# A nanobody against a bacterial carrier domain

The target was a bacterial carrier domain-containing protein, possibly just one domain of it.

Target sequence: MKTAEALHQAVASALRGIAPEADIDSIDPAASLREQLDLDSFDFLNVLITLQETVGVDIPEADYGRVDSLNALVAYLMAA

Starting nanobody: QVQLQESGGGLVQPGSSLRLSCAASGFDLDDGLFAWVRQAPGKGPEWVSSIYVRYDLKWYATSVKGRFSISRDNPSKTLYLQMNSLRPEDSAVYYCARADDDNTEDPYAYRGQGTQVTVSS

The site combined a target loop, S26 to A30, with neighboring helices bearing A4, H8, L70, N71 and M78. Nanobody framework residue W47 lay along the loop, while Y60 and K65 hydrogen-bonded to target S26.

All structures and outcomes here came from computation, not measurement. Numbering runs sequentially along each chain, and residues are the nanobody's unless marked as the target's. Each mutant was compared with the template, the best design so far.

## The target loop and its flanking helices

The first mutant was Y52N+L57F+Y108M. Y52 had grazed target N71 and A75, and L57 target A4 and E5. Y108 had hydrogen-bonded to target D28 and rested against it and target A30. The mutant ranked far lower. No reliable pose emerged, perhaps because methionine could not replace the tyrosine's hydrogen bond.

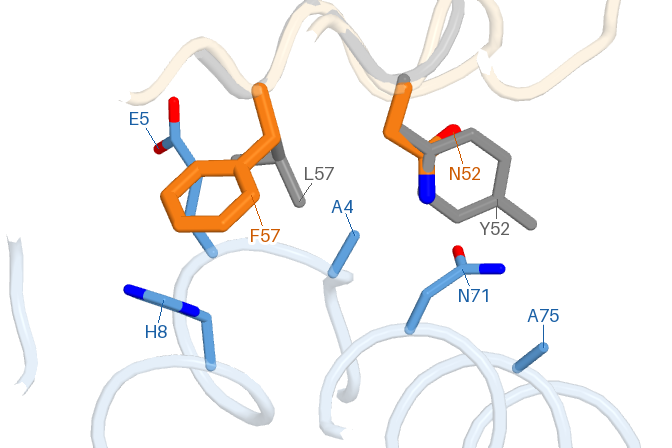
L57F and Y52N overlaid on the template pose near target A4, H8 and N71, with old side chains gray, new ones orange and target residues blue. These views use one predicted model apiece and draw its polar contacts as dashes; the text goes by what most predictions agree on, which may be fewer bonds.

Y55D+L57D+Y108R changed two of those positions along with Y55, which had leaned on target A4 and M78. It ranked much worse, with no dependable pose. Aspartates plausibly suited neither that nonpolar patch nor acidic target E5.

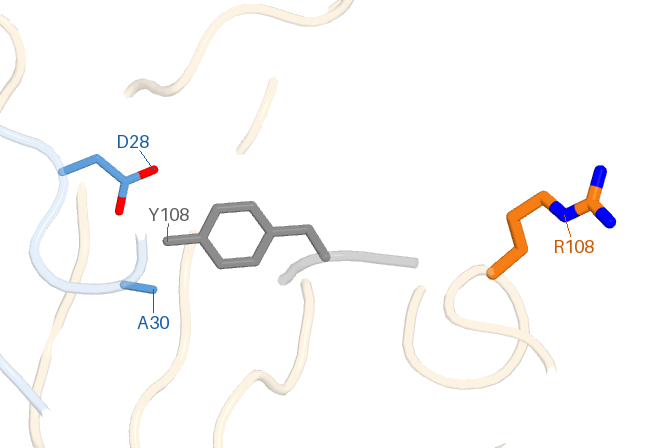
Y108R overlaid on the template pose near target D28 and A30.

Y55W+D101M+T104S enlarged residue 55 and replaced two light contacts: D101 with target N71, and T104 with target A30, S32 and D68. The ranking hardly moved, so the template stayed. W55 covered the same patch and L57 reached target H8, apparently adding little.

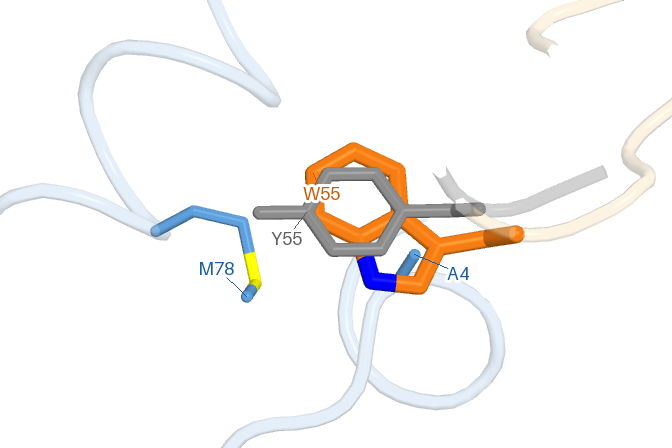
Y55W beside target A4 and M78.

L57I+A99V+Y108M altered L57 at the helix, Y108 on the loop and A99, which had brushed target A30. It was predicted to destabilize the complex greatly. No trustworthy pose explained why, although Y108M was a recurring suspect.

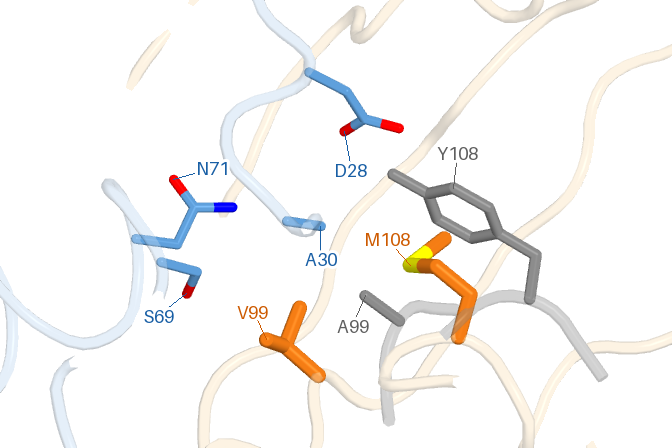
Y108M and A99V near target D28, A30 and N71.

L33M+S50H+Y108H concentrated on the loop, where L33 had covered target P29, A30 and N71, and S50 had met target P29. It ranked far lower, its placement uncertain. Histidine may have been too bulky at 50.

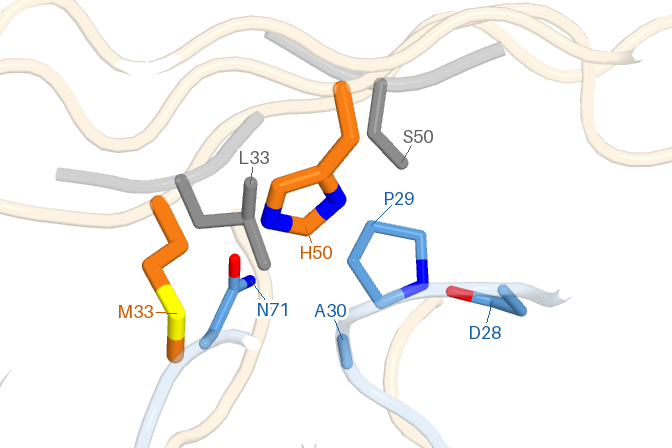
S50H and L33M near target P29, A30 and N71.

Y52R+Y55A+Y108R replaced the tyrosines facing target N71, A4 and D28, respectively. This mutant ranked much worse and lacked a convincing pose. Losing three rings together probably removed too much contact surface.

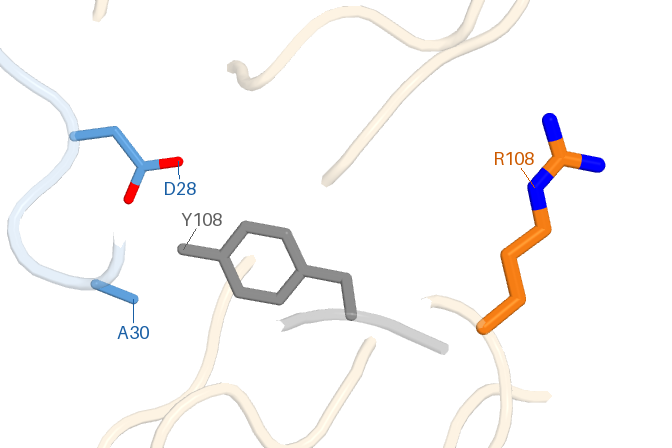
Y108R superimposed on the template pose beside target D28 and A30.

## CDR2 and the surface around target H8

In Y52L+W59Y+A99S, two peripheral mutations accompanied the replacement of W59, which had packed against target H8, P29 and L70. The mutant ranked higher and became the template. Y59 met target H8, D25 and P29, while L52 and S99 remained marginal. A smaller, more polar ring may have suited this partly charged surface, though its effect was not isolated.

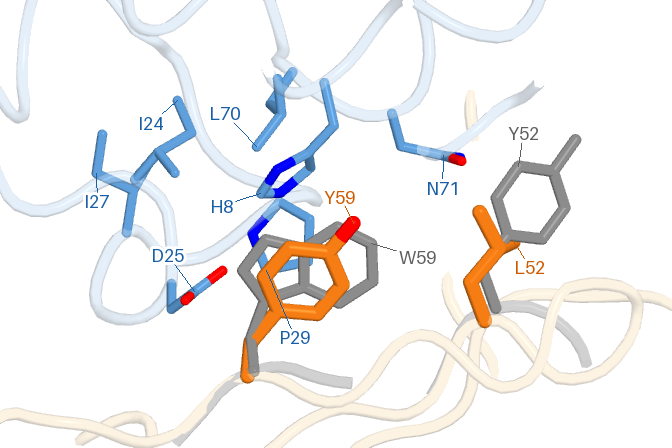
W59Y and Y52L near target H8, D25, P29 and N71.

Y59D+S99T+Y108S exchanged that new ring, the serine skimming target A30 and the tyrosine bonded to target D28. Its rank fell steeply. No credible pose remained; besides removing two rings, the mutations may have set like charges together at target D25.

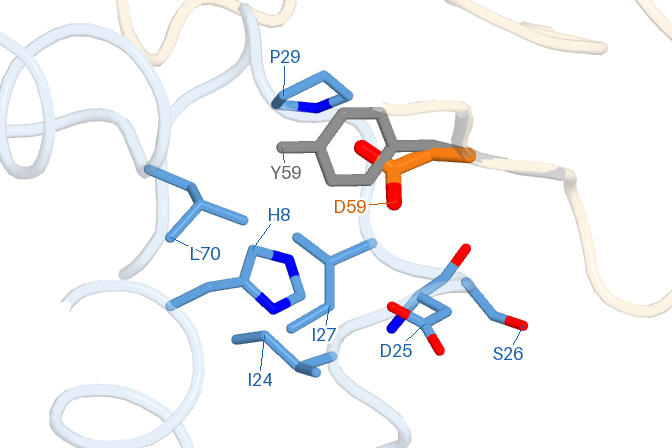
Y59D overlaid on the template pose near target H8, D25 and P29.

S50Y+K58R+Y59S changed two residues against target P29, plus K58, which had grazed target D25. It ranked far worse, without a settled pose. Crowding at 50 and lost packing at 59 were both plausible causes.

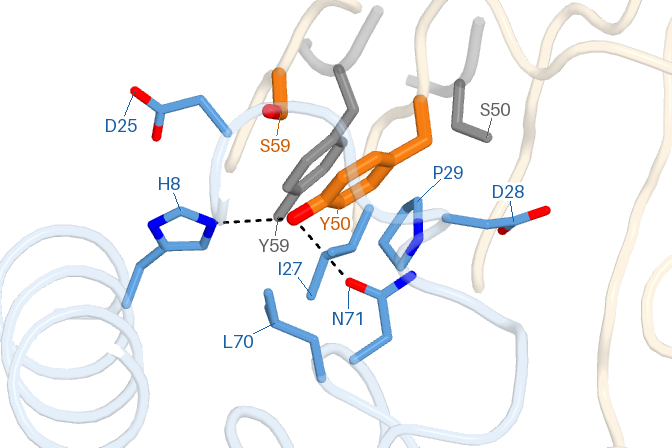
S50Y and Y59S near target H8, D25 and P29.

R54Y+D56N+L57F replaced two residues lacking steady contacts and the leucine that just reached target A4 and E5. It was predicted to stabilize the complex, and all three mutations were carried forward. F57 packed against target A4, E5 and H8, while Y54 and N56 stayed unengaged, suggesting that the broader ring helped.

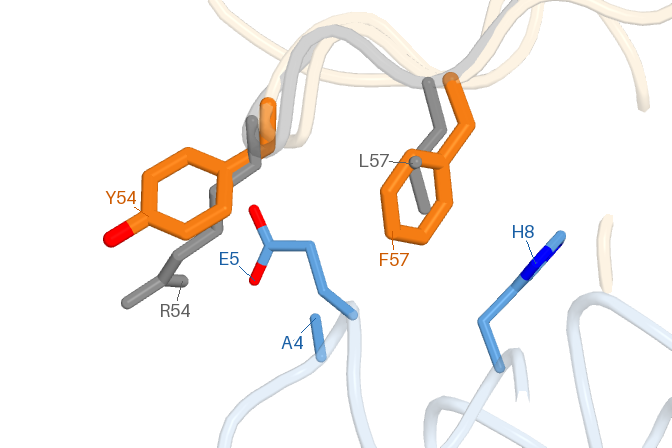
L57F and R54Y with target A4, E5 and H8.

Y55E+Y59R+Y108L removed tyrosines that touched target A4, H8 and D28, respectively, the latter two now both making hydrogen bonds. The mutant ranked much lower. It could not be placed reliably, probably reflecting the combined loss of rings and hydroxyls.

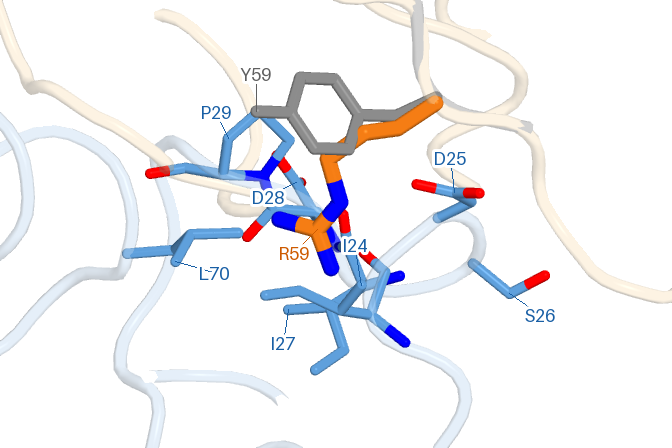
Y59R overlaid on the template pose near target D25, P29 and L70.

Y55W+F57Y+Y59T varied the CDR2 rings running from target A4 past H8 to P29. Strong destabilization of the complex was predicted. W55 added target V74 and M78, but Y57 kept only target H8, and T59 merely brushed target D25 and P29. Threonine seemed too short to bridge helix and loop.

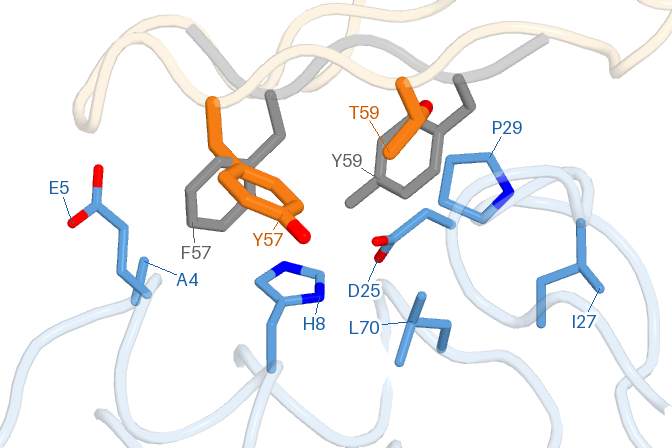
Y59T and F57Y near target H8, D25 and P29.

L33H+S50D+K58R revisited two neighbors of target P29 and the lysine near target D25. It ranked far lower. H33 retained only target N71, and D50 sat close to target D28, so lost nonpolar packing and charge repulsion were likely costs. R58 remained peripheral.

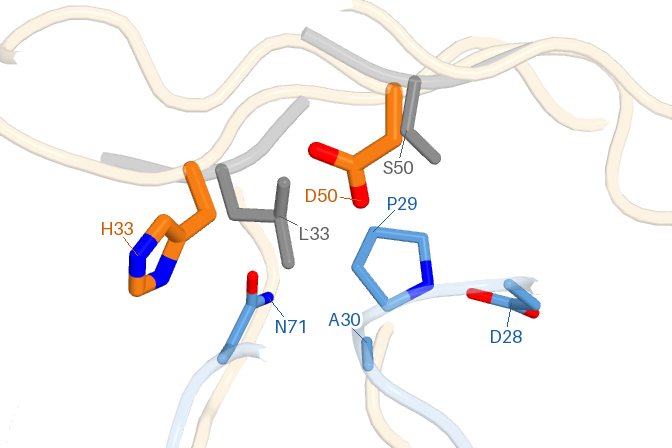
L33H and S50D near target D28, P29, A30 and N71.

Y54R+F57L+Y59W restored three starting residues, replacing the unengaged Y54 and both rings on target H8. It ranked lower. L57 held only target A4, and W59 traded the hydrogen bond with target H8 for one to the backbone of target I24. Thinner helix coverage may have been responsible.

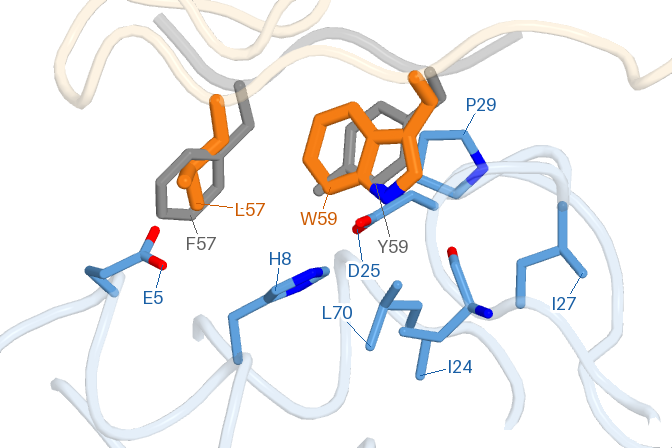
Y59W and F57L near target H8, I24 and P29.

## The acidic rim facing CDR2 and CDR3

F57Y+E105R+A109G added a hydroxyl to the ring on target A4, E5 and H8, and changed two CDR3 residues without steady contacts. It ranked better and became the template. Y57 kept that packing and hydrogen-bonded to target D25, while R105 formed a salt bridge with target E35. G109 stayed unengaged, T104 gained target A31, and Y59 lost target L70. Either new partner for an acidic side chain could have helped.

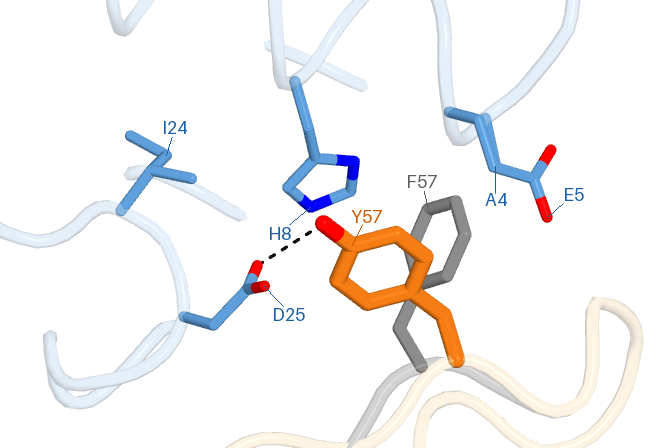
F57Y beside target A4, E5, H8 and D25.

L33I+Y57R+Y59F altered the leucine on target P29 and the tyrosines bonded to target D25 and H8. The result ranked far worse. I33 preserved its contacts, and R57 made salt bridges with target E5 and D25 and a hydrogen bond to target H8. However, F59 lacked the hydroxyl, Y55 lost target M78, and Y108 lost target A30. Charge pairing apparently could not compensate.

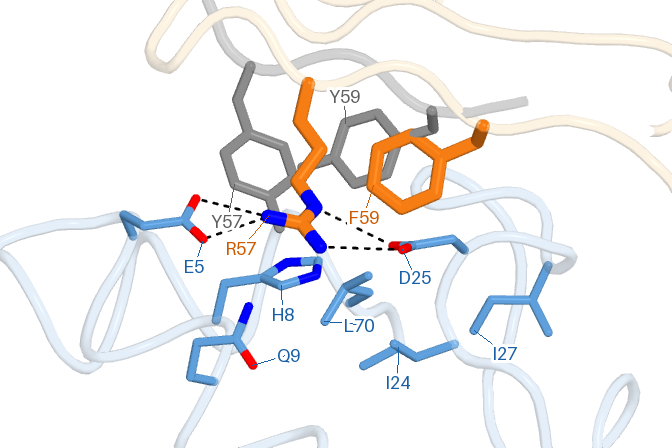
Y59F and Y57R near target E5, H8 and D25.

Next came T104Y+R105Y+Y108R. T104 had touched target A31 and hydrogen-bonded to target S32 and D68, while R105 and Y108 had engaged target E35 and D28. The mutant ranked about level with the template, which was retained. R108 made no steady contact and P107 lost target A30, but Y104 packed there and Y105 hydrogen-bonded to target D28. The new tyrosines seemed to share the former job of Y108.

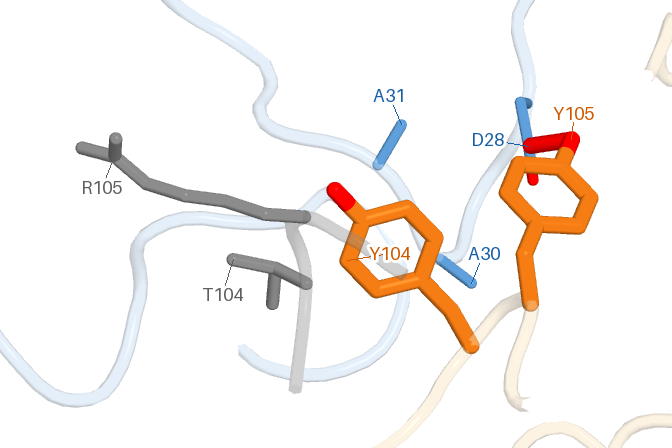
T104Y and R105Y near target D28, A30 and A31, with the template overlaid on the new pose.

## CDR2 between helix and loop

V53P+Y57L+Y59W changed V53, which had no lasting contact, and both tyrosines spanning target H8 and D25. It was predicted to destabilize the complex markedly. L57 touched only target E5, W59 bonded to the backbone of target I24, and P53 stayed unengaged. Losing the tyrosines' contacts probably hurt, and proline may have strained CDR2.

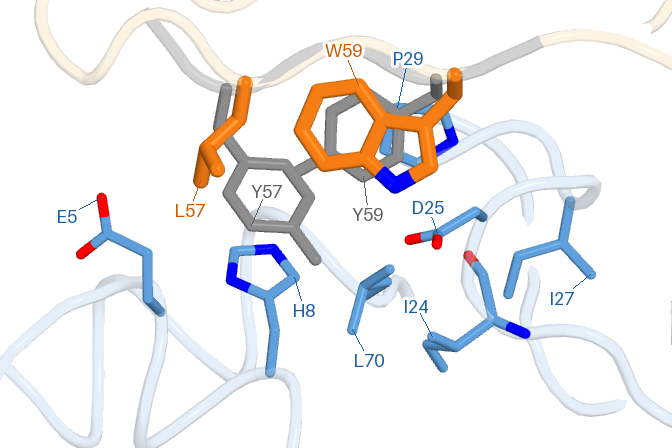
Y59W and Y57L near target E5, H8, I24 and D25.

L52Y+Y55I+Y59I replaced the leucine grazing target N71, the ring on target A4 and M78, and the ring bonded to target H8. It ranked much lower. Y52 reached target H8, P29 and N71, but I55 lost target M78, I59 lost target H8, and Y57 lost its packing with target A4, E5 and D25. The branched side chains apparently disrupted the whole aromatic row.

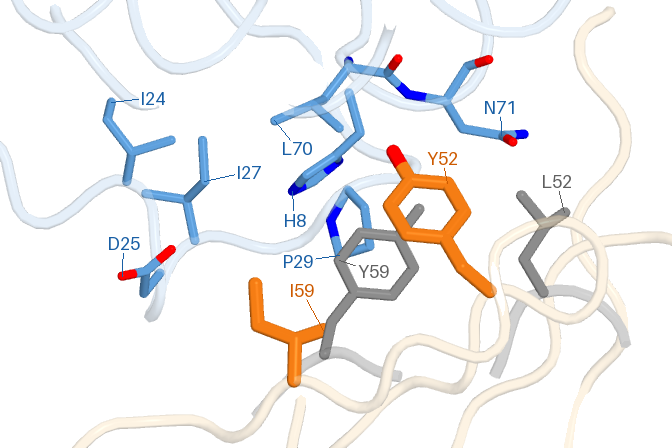
Y59I and L52Y near target H8, D25, P29 and N71.

## The whole interface

The best design was the template established by F57Y+E105R+A109G. It ranked far higher than the start and carried Y52L+R54Y+D56N+L57Y+W59Y+A99S+E105R+A109G.

Final sequence: QVQLQESGGGLVQPGSSLRLSCAASGFDLDDGLFAWVRQAPGKGPEWVSSILVYYNYKYYATSVKGRFSISRDNPSKTLYLQMNSLRPEDSAVYYCARSDDDNTRDPYGYRGQGTQVTVSS

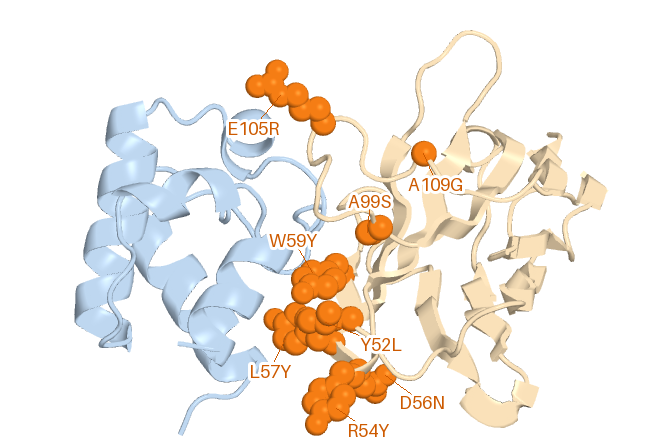
The final complex, with the target pale blue, the nanobody pale orange and mutated side chains as orange spheres.

The predictions favored an aromatic row in CDR2: tyrosine or tryptophan at 55 against target A4 and M78, and tyrosines at 57 and 59 that both packed and hydrogen-bonded around target D25 and H8. Around target P29, they favored keeping nonpolar L33, aromatic W47 and small S50. In CDR3, they favored a tyrosine bonded to target D28, packing against target A30, and possibly arginine at 105 opposite target E35.

Lower-ranking designs placed acids beside this acidic surface, enlarged residue 50, gave up the ring at 57 or 59, or removed Y108 without replacing its contacts. Because mutations always came in groups, these preferences remained inferences.